Interviewer: The starting design is an antibody Fv against the pseudaminic acid biosynthesis N-acetyl transferase of Campylobacter sputorum.

Target: MLITFKNYKNLLDYETDELLNLRNQDYIRNSSFDTKIIQKVEHLNWLKNLKNAEYFGVFLDGKIIGGTNYKISENIPIWGVFFDKDINPIVKVVCVYEFLNFVFLHFNKLYSYVKIDNENSIKFTKNFGFYQIYKKQDMITFTLTRNEWQEYKTKKLLKFVDTLKTKTKLDGDIYG

Starting design: VH: QVQLQESGPGLVKPSQTLSLTCSFSGFLLTNIIMAVGWIRQPSGKGLEWLAYIFPNLEPVYNPSLKSRLTISKDTSKNQVSLKITSVTAADTAVYFCARYLNAAFDYWGQGTLVTVSS VL: DIQMTQSTSSLSASVGDRVTITCRASQRIFKFLAWYQQKPGKAVKLLIYYNNNLHSGVPSRFSGSGSGTDYTLTISSLQQEDFATYFCQQTLKSPLTFGQGTKLEIK

Predicted structure:
């Protein structure tokens, strides 16, 4: 199977429509810190002014299945991700595995912020080796270092990911 | 070697709760890409996937039955259980448990017949 | 939901025949398709996973192929023990739906 990460800035018009249709689903919006429906014009204006962040549509052989991003704060990227809730969990694992491999080529440490009442996202984040470093009111901060990721993926993920014969393409650059 | 076996009541009255247990051996439900699931087959009919559970993920249910289904695991006993509430004659079927790995159900139990009758 | 259709419910063939069983998805499933064999009174057996991978212990006369929405199971030389019902299943997304089955009978 082919996993493609396409930068939001390079999406075709209909791909942007499909991304927003997915992102605006109730279960995705309610898992985000910003719960409003995103209008296309707002999205395109936000994207034009975007800095210190990279946002990617996640495609399985050309079908949008989610999105992932990092935002740099004080030189540390903060990871975000969302998926179609009905996509097979094995596909979600492969997508995150490939994205974390890419991110850790460039960064030594990653944060993730998760709502404290979002048990599904807490469990999902921990499944990749992230661990809690503190908790504030309505948010948990998770972290993962490059070395911790390398150890975790080798011990827990590598042999299973290989069974799906995944090929990865990142926005005009070929990785994997 | 991988083996799974279903156990259940055989006969259940309408409106009651159907409880099934899957006991398995030859593997542990500890790897995040491996699950145990339940599939049913009414007499002379096709297969219907009901649910599966991964070690560290929320259960996933067939949406058509989600309000009536509960799947749970007991890793210390190598067991996975399924409950179906408010049963009717439409729930009469052979119930299978099976291991989910590599995007397929690779090993199945022999099945257990459950009849819903008054 | 993704519907899986096996257009042939029953198929008659002779020992030694090449048999093809088809399965169509209502949308693209990206090779997330499994094939199963069921005989009366016996456990269901996995034949093929992820479109074209042969499960351990399955005879090499079985093969899977396809892409997009159209998938096939092929038995290159039918044997006496191959009389069974064959099901496809999509495993891309919940609910993990099965085809209705194709019963293979000896002629």

How does it sit?

Designer: VH covers a hydrophobic patch including the target's Pro89, Ile90 and Phe160. VL meets Met1 and Leu60 and makes backbone hydrogen bonds with the loop from Asp86 to Asn88. Binder residues carry a VH or VL label, unlabelled ones are the target's, and numbering is sequential along each chain. All structures and outcomes here are computed, not measured.

Interviewer: VH Asn31 rests against Phe160. Quick check on VH N31L: gain, loss, or wash?

Designer: A predicted loss. The variant has no reliable pose, so contacts can't explain why.

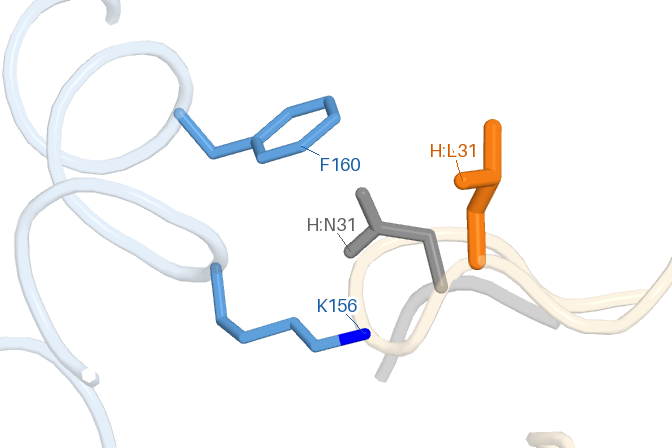
VH N31L overlaid on the earlier pose near Lys156 and Phe160, with the old side chain gray, the new one orange and target residues blue. These views use one predicted model apiece and draw its polar contacts as dashes; the discussion ignores those that don't recur across predictions.

Interviewer: VH Leu57 touches Pro89. Does VH L57Y leave binding better or worse?

Designer: Worse, by prediction, with no dependable pose. Tyrosine may be too bulky here.

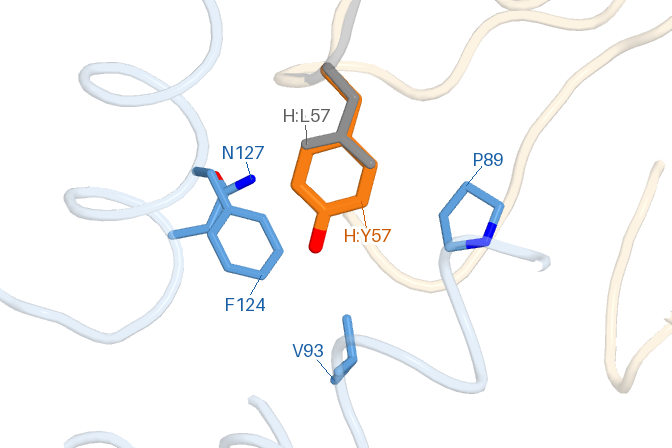
VH L57Y overlaid on the earlier pose near Pro89, Val93, Phe124 and Asn127.

Interviewer: VH Thr30 has no lasting target contact. How is binding affected by VH T30N?

Designer: Positively, in the model, and the change is kept. Asparagine makes no lasting contact either, leaving the gain unexplained.

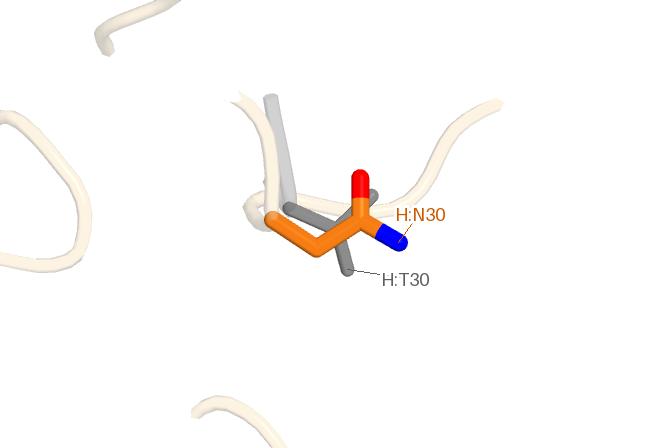
VH T30N, with no target residue close enough to draw.

Interviewer: VH Ile33 now lies against Val93 and Phe160. Does VH I33L damage binding?

Designer: It does; predicted binding suffers. Leucine adds Ile90, and VL Ser94 gains a hydrogen bond to Asp86. But VH Ile32 loses Val93 and VL Arg28 loses its bond to Asp61's backbone, which may outweigh those additions.

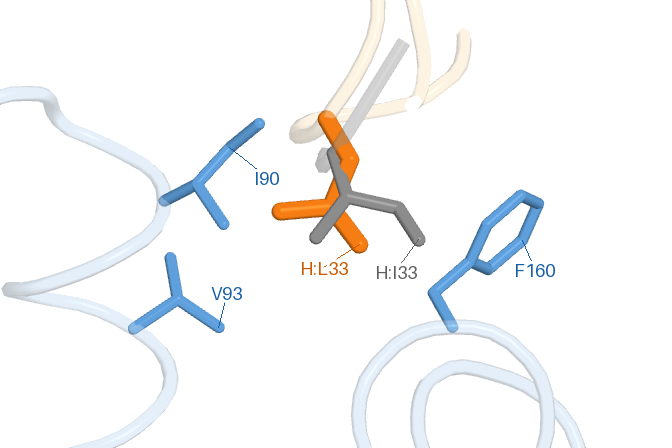
VH I33L with Ile90, Val93 and Phe160.

Interviewer: VH Phe54 touches Pro89, while VL Tyr50 contacts Met1 and hydrogen-bonds to its backbone. VH F54Y with VL Y50F: gain, loss, or wash?

Designer: A large predicted loss, without a trustworthy pose. One ring gains a hydroxyl and the other loses one, and this step can't separate their effects.

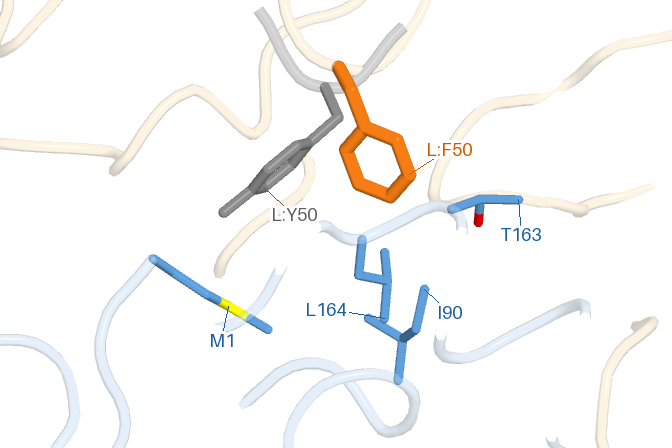
VL Y50F with Met1, Ile90, Thr163 and Leu164.

Interviewer: VH Tyr100 hydrogen-bonds to Asn88 and touches Ile90; VL Ser94 pairs backbones with Asp86. Is VH Y100M with VL S94K better or worse than the best design so far?

Designer: Worse, as modelled. The lysine keeps the backbone bond and leans on Asp86, but the methionine holds no steady contact. Losing the tyrosine's interactions is a plausible cause, though neither change is isolated.

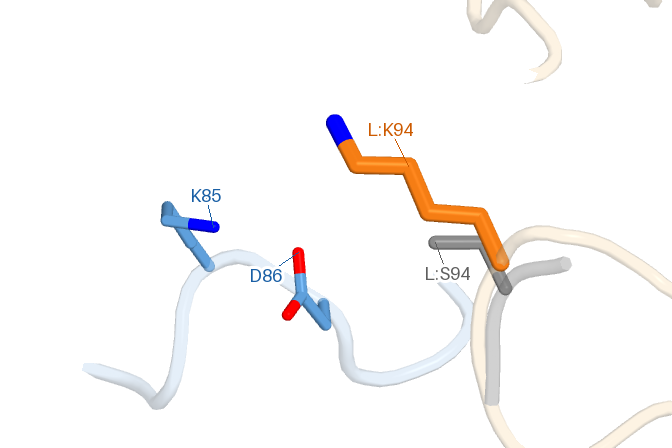
VL S94K with Lys85 and Asp86.

Interviewer: Back to VH Phe54, against Pro89. How does VH F54I affect binding?

Designer: Very negatively, the prediction says, and the pose is uncertain. Aromatic rings stack well on proline, and branched isoleucine probably can't replace that flat face.

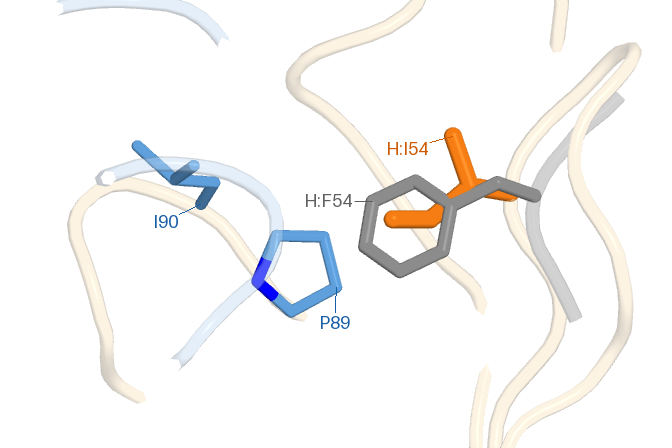
VH F54I with Pro89 and Ile90.

Interviewer: VL Leu92 sits against Ile87 and pairs backbones with Asn88. Does VL L92D do damage?

Designer: It does; expected binding falls sharply, and no clear pose emerges. A charge beside hydrophobic Ile87 is probably costly and may unsettle the backbone pairing.

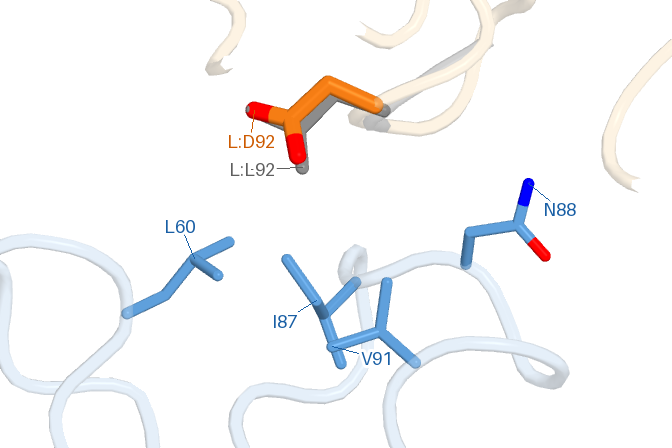
VL L92D overlaid on the earlier pose near Leu60, Ile87, Asn88 and Val91.

Interviewer: VH Ala103 only grazes Ile90. VH A103F: gain, loss, or wash?

Designer: A large predicted gain, carried forward. The ring reaches Met1, Asn88, Ile90 and Val91, apparently filling a mostly hydrophobic space that alanine leaves empty. VH Ile33 also picks up Leu164. That seems to outweigh losses elsewhere, including VH Asn102's hydrogen bond to Thr163.

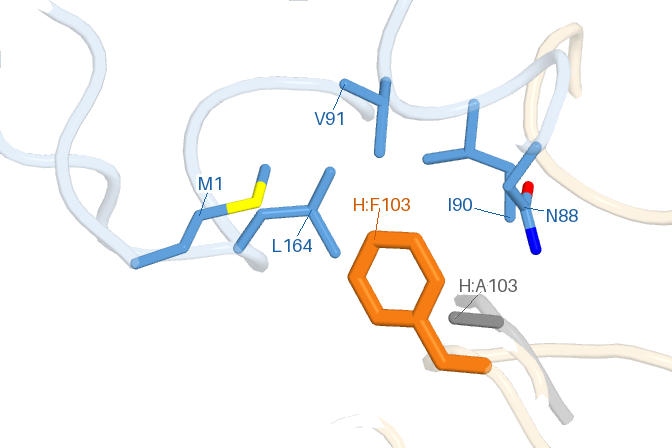
VH A103F with Met1, Asn88, Ile90, Val91 and Leu164.

Interviewer: VH Tyr100 still bonds to Asn88 and touches Ile90, and VL Thr91's backbone also bonds to Asn88. Better or worse with VH Y100W and VL T91S?

Designer: Worse, by prediction, despite new contacts elsewhere. Serine keeps the backbone bond, while tryptophan only brushes Asn88 and Ile90. Like methionine, it loses the tyrosine's hydrogen bond, but again a second change clouds the cause.

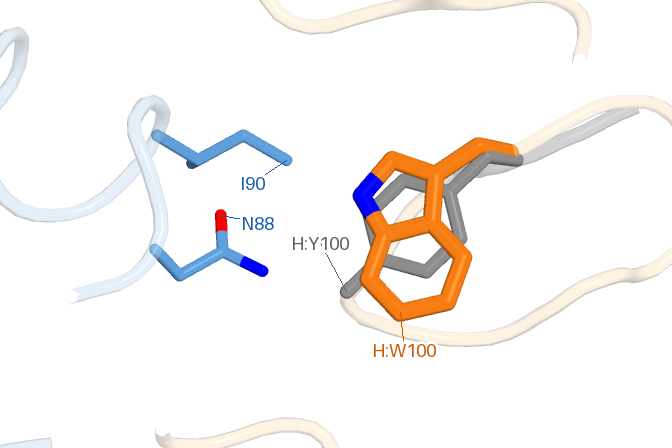
VH Y100W with Asn88 and Ile90.

Interviewer: VH Phe54 now contacts Pro89 and Ile90. How is binding affected by VH F54Y alone?

Designer: Negatively, in the model. Tyrosine keeps both contacts and hydrogen-bonds to Asn88, but VH Ile32 loses Val93, Asn127 and Leu157. Accommodating the hydroxyl may shift the neighbouring loop, so an extra hydrogen bond need not pay.

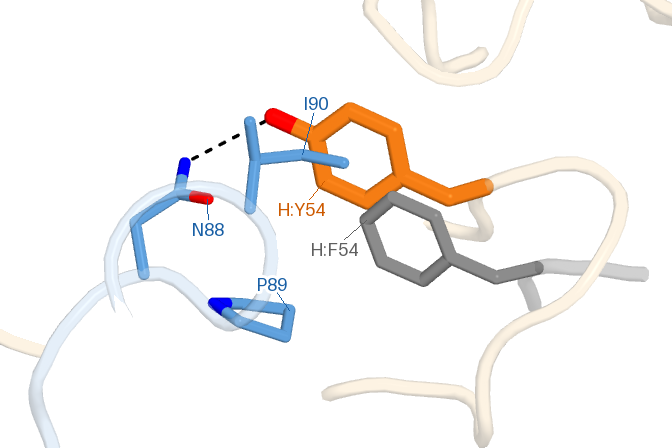
VH F54Y with Asn88, Pro89 and Ile90.

Interviewer: VL Tyr50 rests on Met1. Does VL Y50D hurt?

Designer: It does; computed binding weakens. Aspartate forms a salt bridge with Lys167 but leaves Met1. The ion pair probably can't repay the lost ring packing.

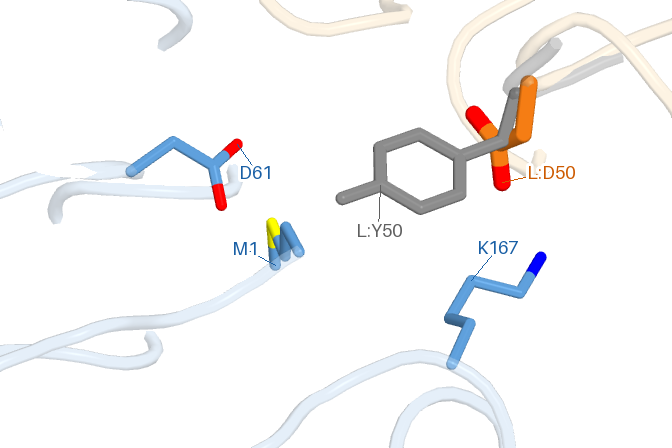
VL Y50D with Met1, Asp61 and Lys167.

Interviewer: VH Asn56's backbone bonds to Asn127, and VL Phe30 touches Asp61 and Lys63. VH N56T with VL F30L: gain, loss, or wash?

Designer: A predicted gain, and both stay. Threonine keeps the backbone bond and adds a side-chain hydrogen bond to Asn127. Leucine keeps Lys63 and trades Asp61 for Leu60, a more natural hydrophobic partner. Either change, or both, could be responsible.

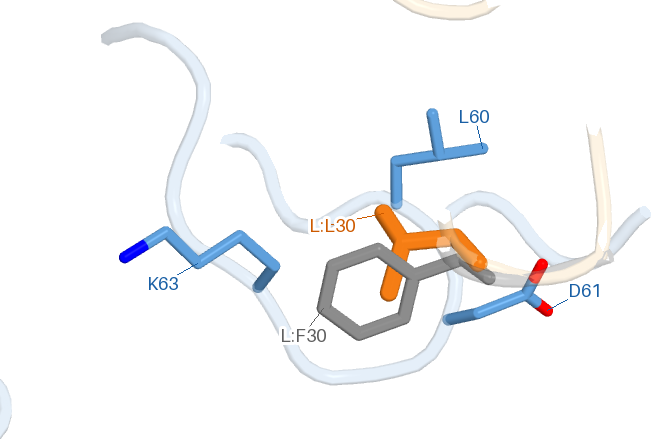
VL F30L with Leu60, Asp61 and Lys63.

Interviewer: VH Val60 hardly reaches Pro89. Is VH V60F better or worse than the best design so far?

Designer: Neither; predicted binding looks about equal, so valine stays. The ring settles on Pro89, but VH Glu58 loses its salt bridge with Lys123, perhaps cancelling the benefit.

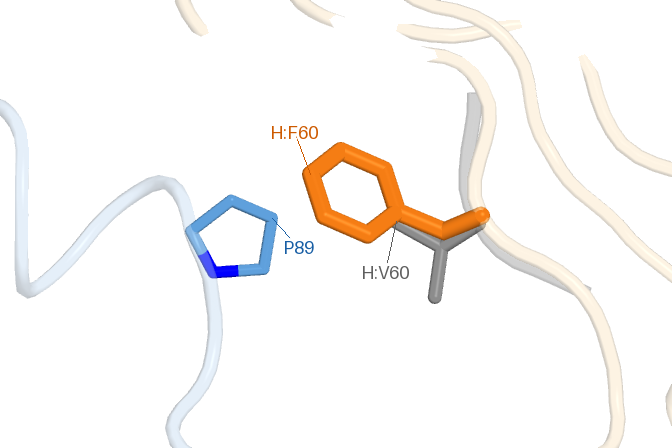
VH V60F with Pro89.

Interviewer: VL Lys93 forms a salt bridge with Asp84 and lies along Asp86 and Ile87. How is binding affected by VL K93Y?

Designer: It isn't, really, in the model, and lysine stays. Tyrosine touches the same residues and hydrogen-bonds to Asp84, apparently a fair exchange.

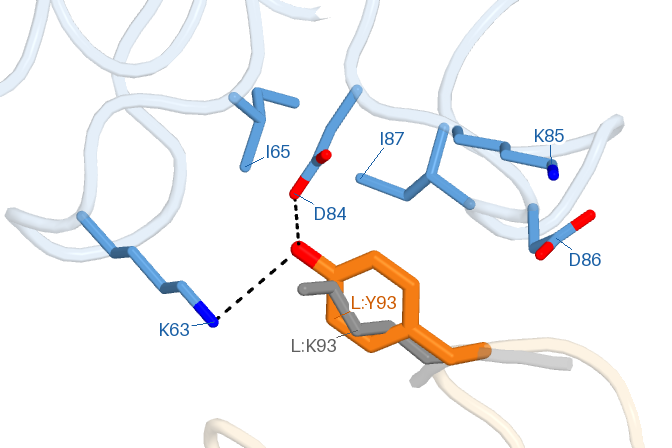
VL K93Y with nearby residues including Asp84, Asp86 and Ile87.

Interviewer: VH Ile33 now touches Ile90, Phe160 and Leu164. Does VH I33L damage binding in this setting?

Designer: It doesn't; predicted binding is stable, and isoleucine stays. Leucine adds Val93 and Val161 without benefit. Since the same change loses in the earlier design, its effect seems to depend on its surroundings.

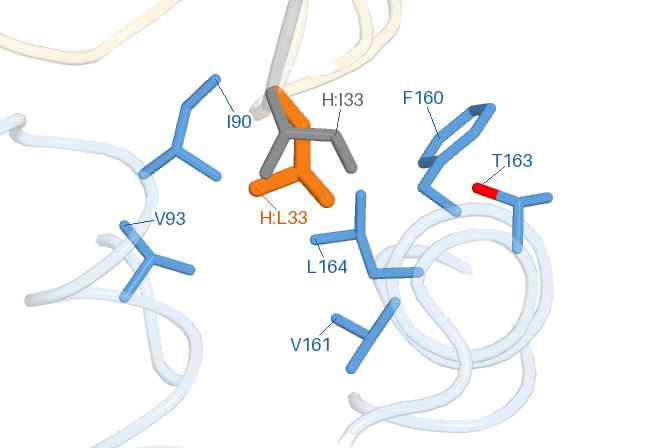
VH I33L with nearby residues including Ile90, Val93, Phe160, Val161 and Leu164.

Interviewer: Which design comes out best overall?

Designer: The one carrying VH T30N, VH N56T, VH A103F and VL F30L. It is predicted to bind far better than the start, with a confidently modelled interface.

Final design: VH: QVQLQESGPGLVKPSQTLSLTCSFSGFLLNNIIMAVGWIRQPSGKGLEWLAYIFPTLEPVYNPSLKSRLTISKDTSKNQVSLKITSVTAADTAVYFCARYLNFAFDYWGQGTLVTVSS VL: DIQMTQSTSSLSASVGDRVTITCRASQRILKFLAWYQQKPGKAVKLLIYYNNNLHSGVPSRFSGSGSGTDYTLTISSLQQEDFATYFCQQTLKSPLTFGQGTKLEIK

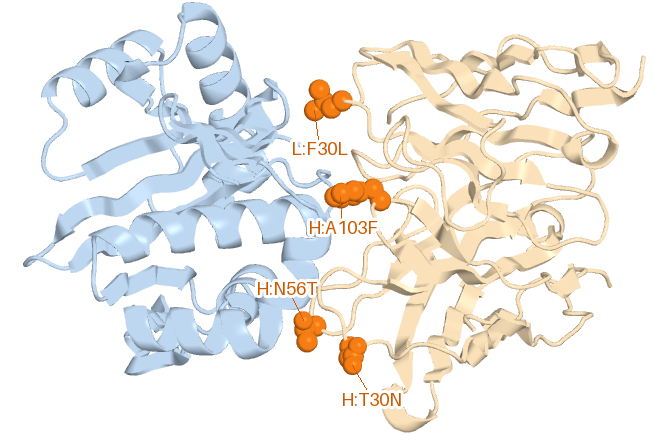
The whole final complex, with the target pale blue, the binder pale orange and side chains that differ from the start as orange spheres.

Interviewer: What does this target want from a binder?

Designer: The predictions favor aromatic rings around Asn88 through Val91: VH Phe103 filling the space beside Ile90, VH Phe54 against Pro89, and probably VH Tyr100 bonding to Asn88. They also favor VL Tyr50 on Met1 and hydrophobic VL Leu92 on Ile87, with the VL backbone paired to that loop. At the edges, VH Thr56 and VL Leu30 help as a pair, and VH Asn30 helps for no visible reason. VH position 60 and VL position 93 tolerate a ring.

They disfavor replacing VL Tyr50 or VL Leu92 with aspartate, giving VH Phe54 a hydroxyl or removing its ring, and putting leucine at VH position 31 or tyrosine at VH position 57. Judge each new contact against what it displaces elsewhere.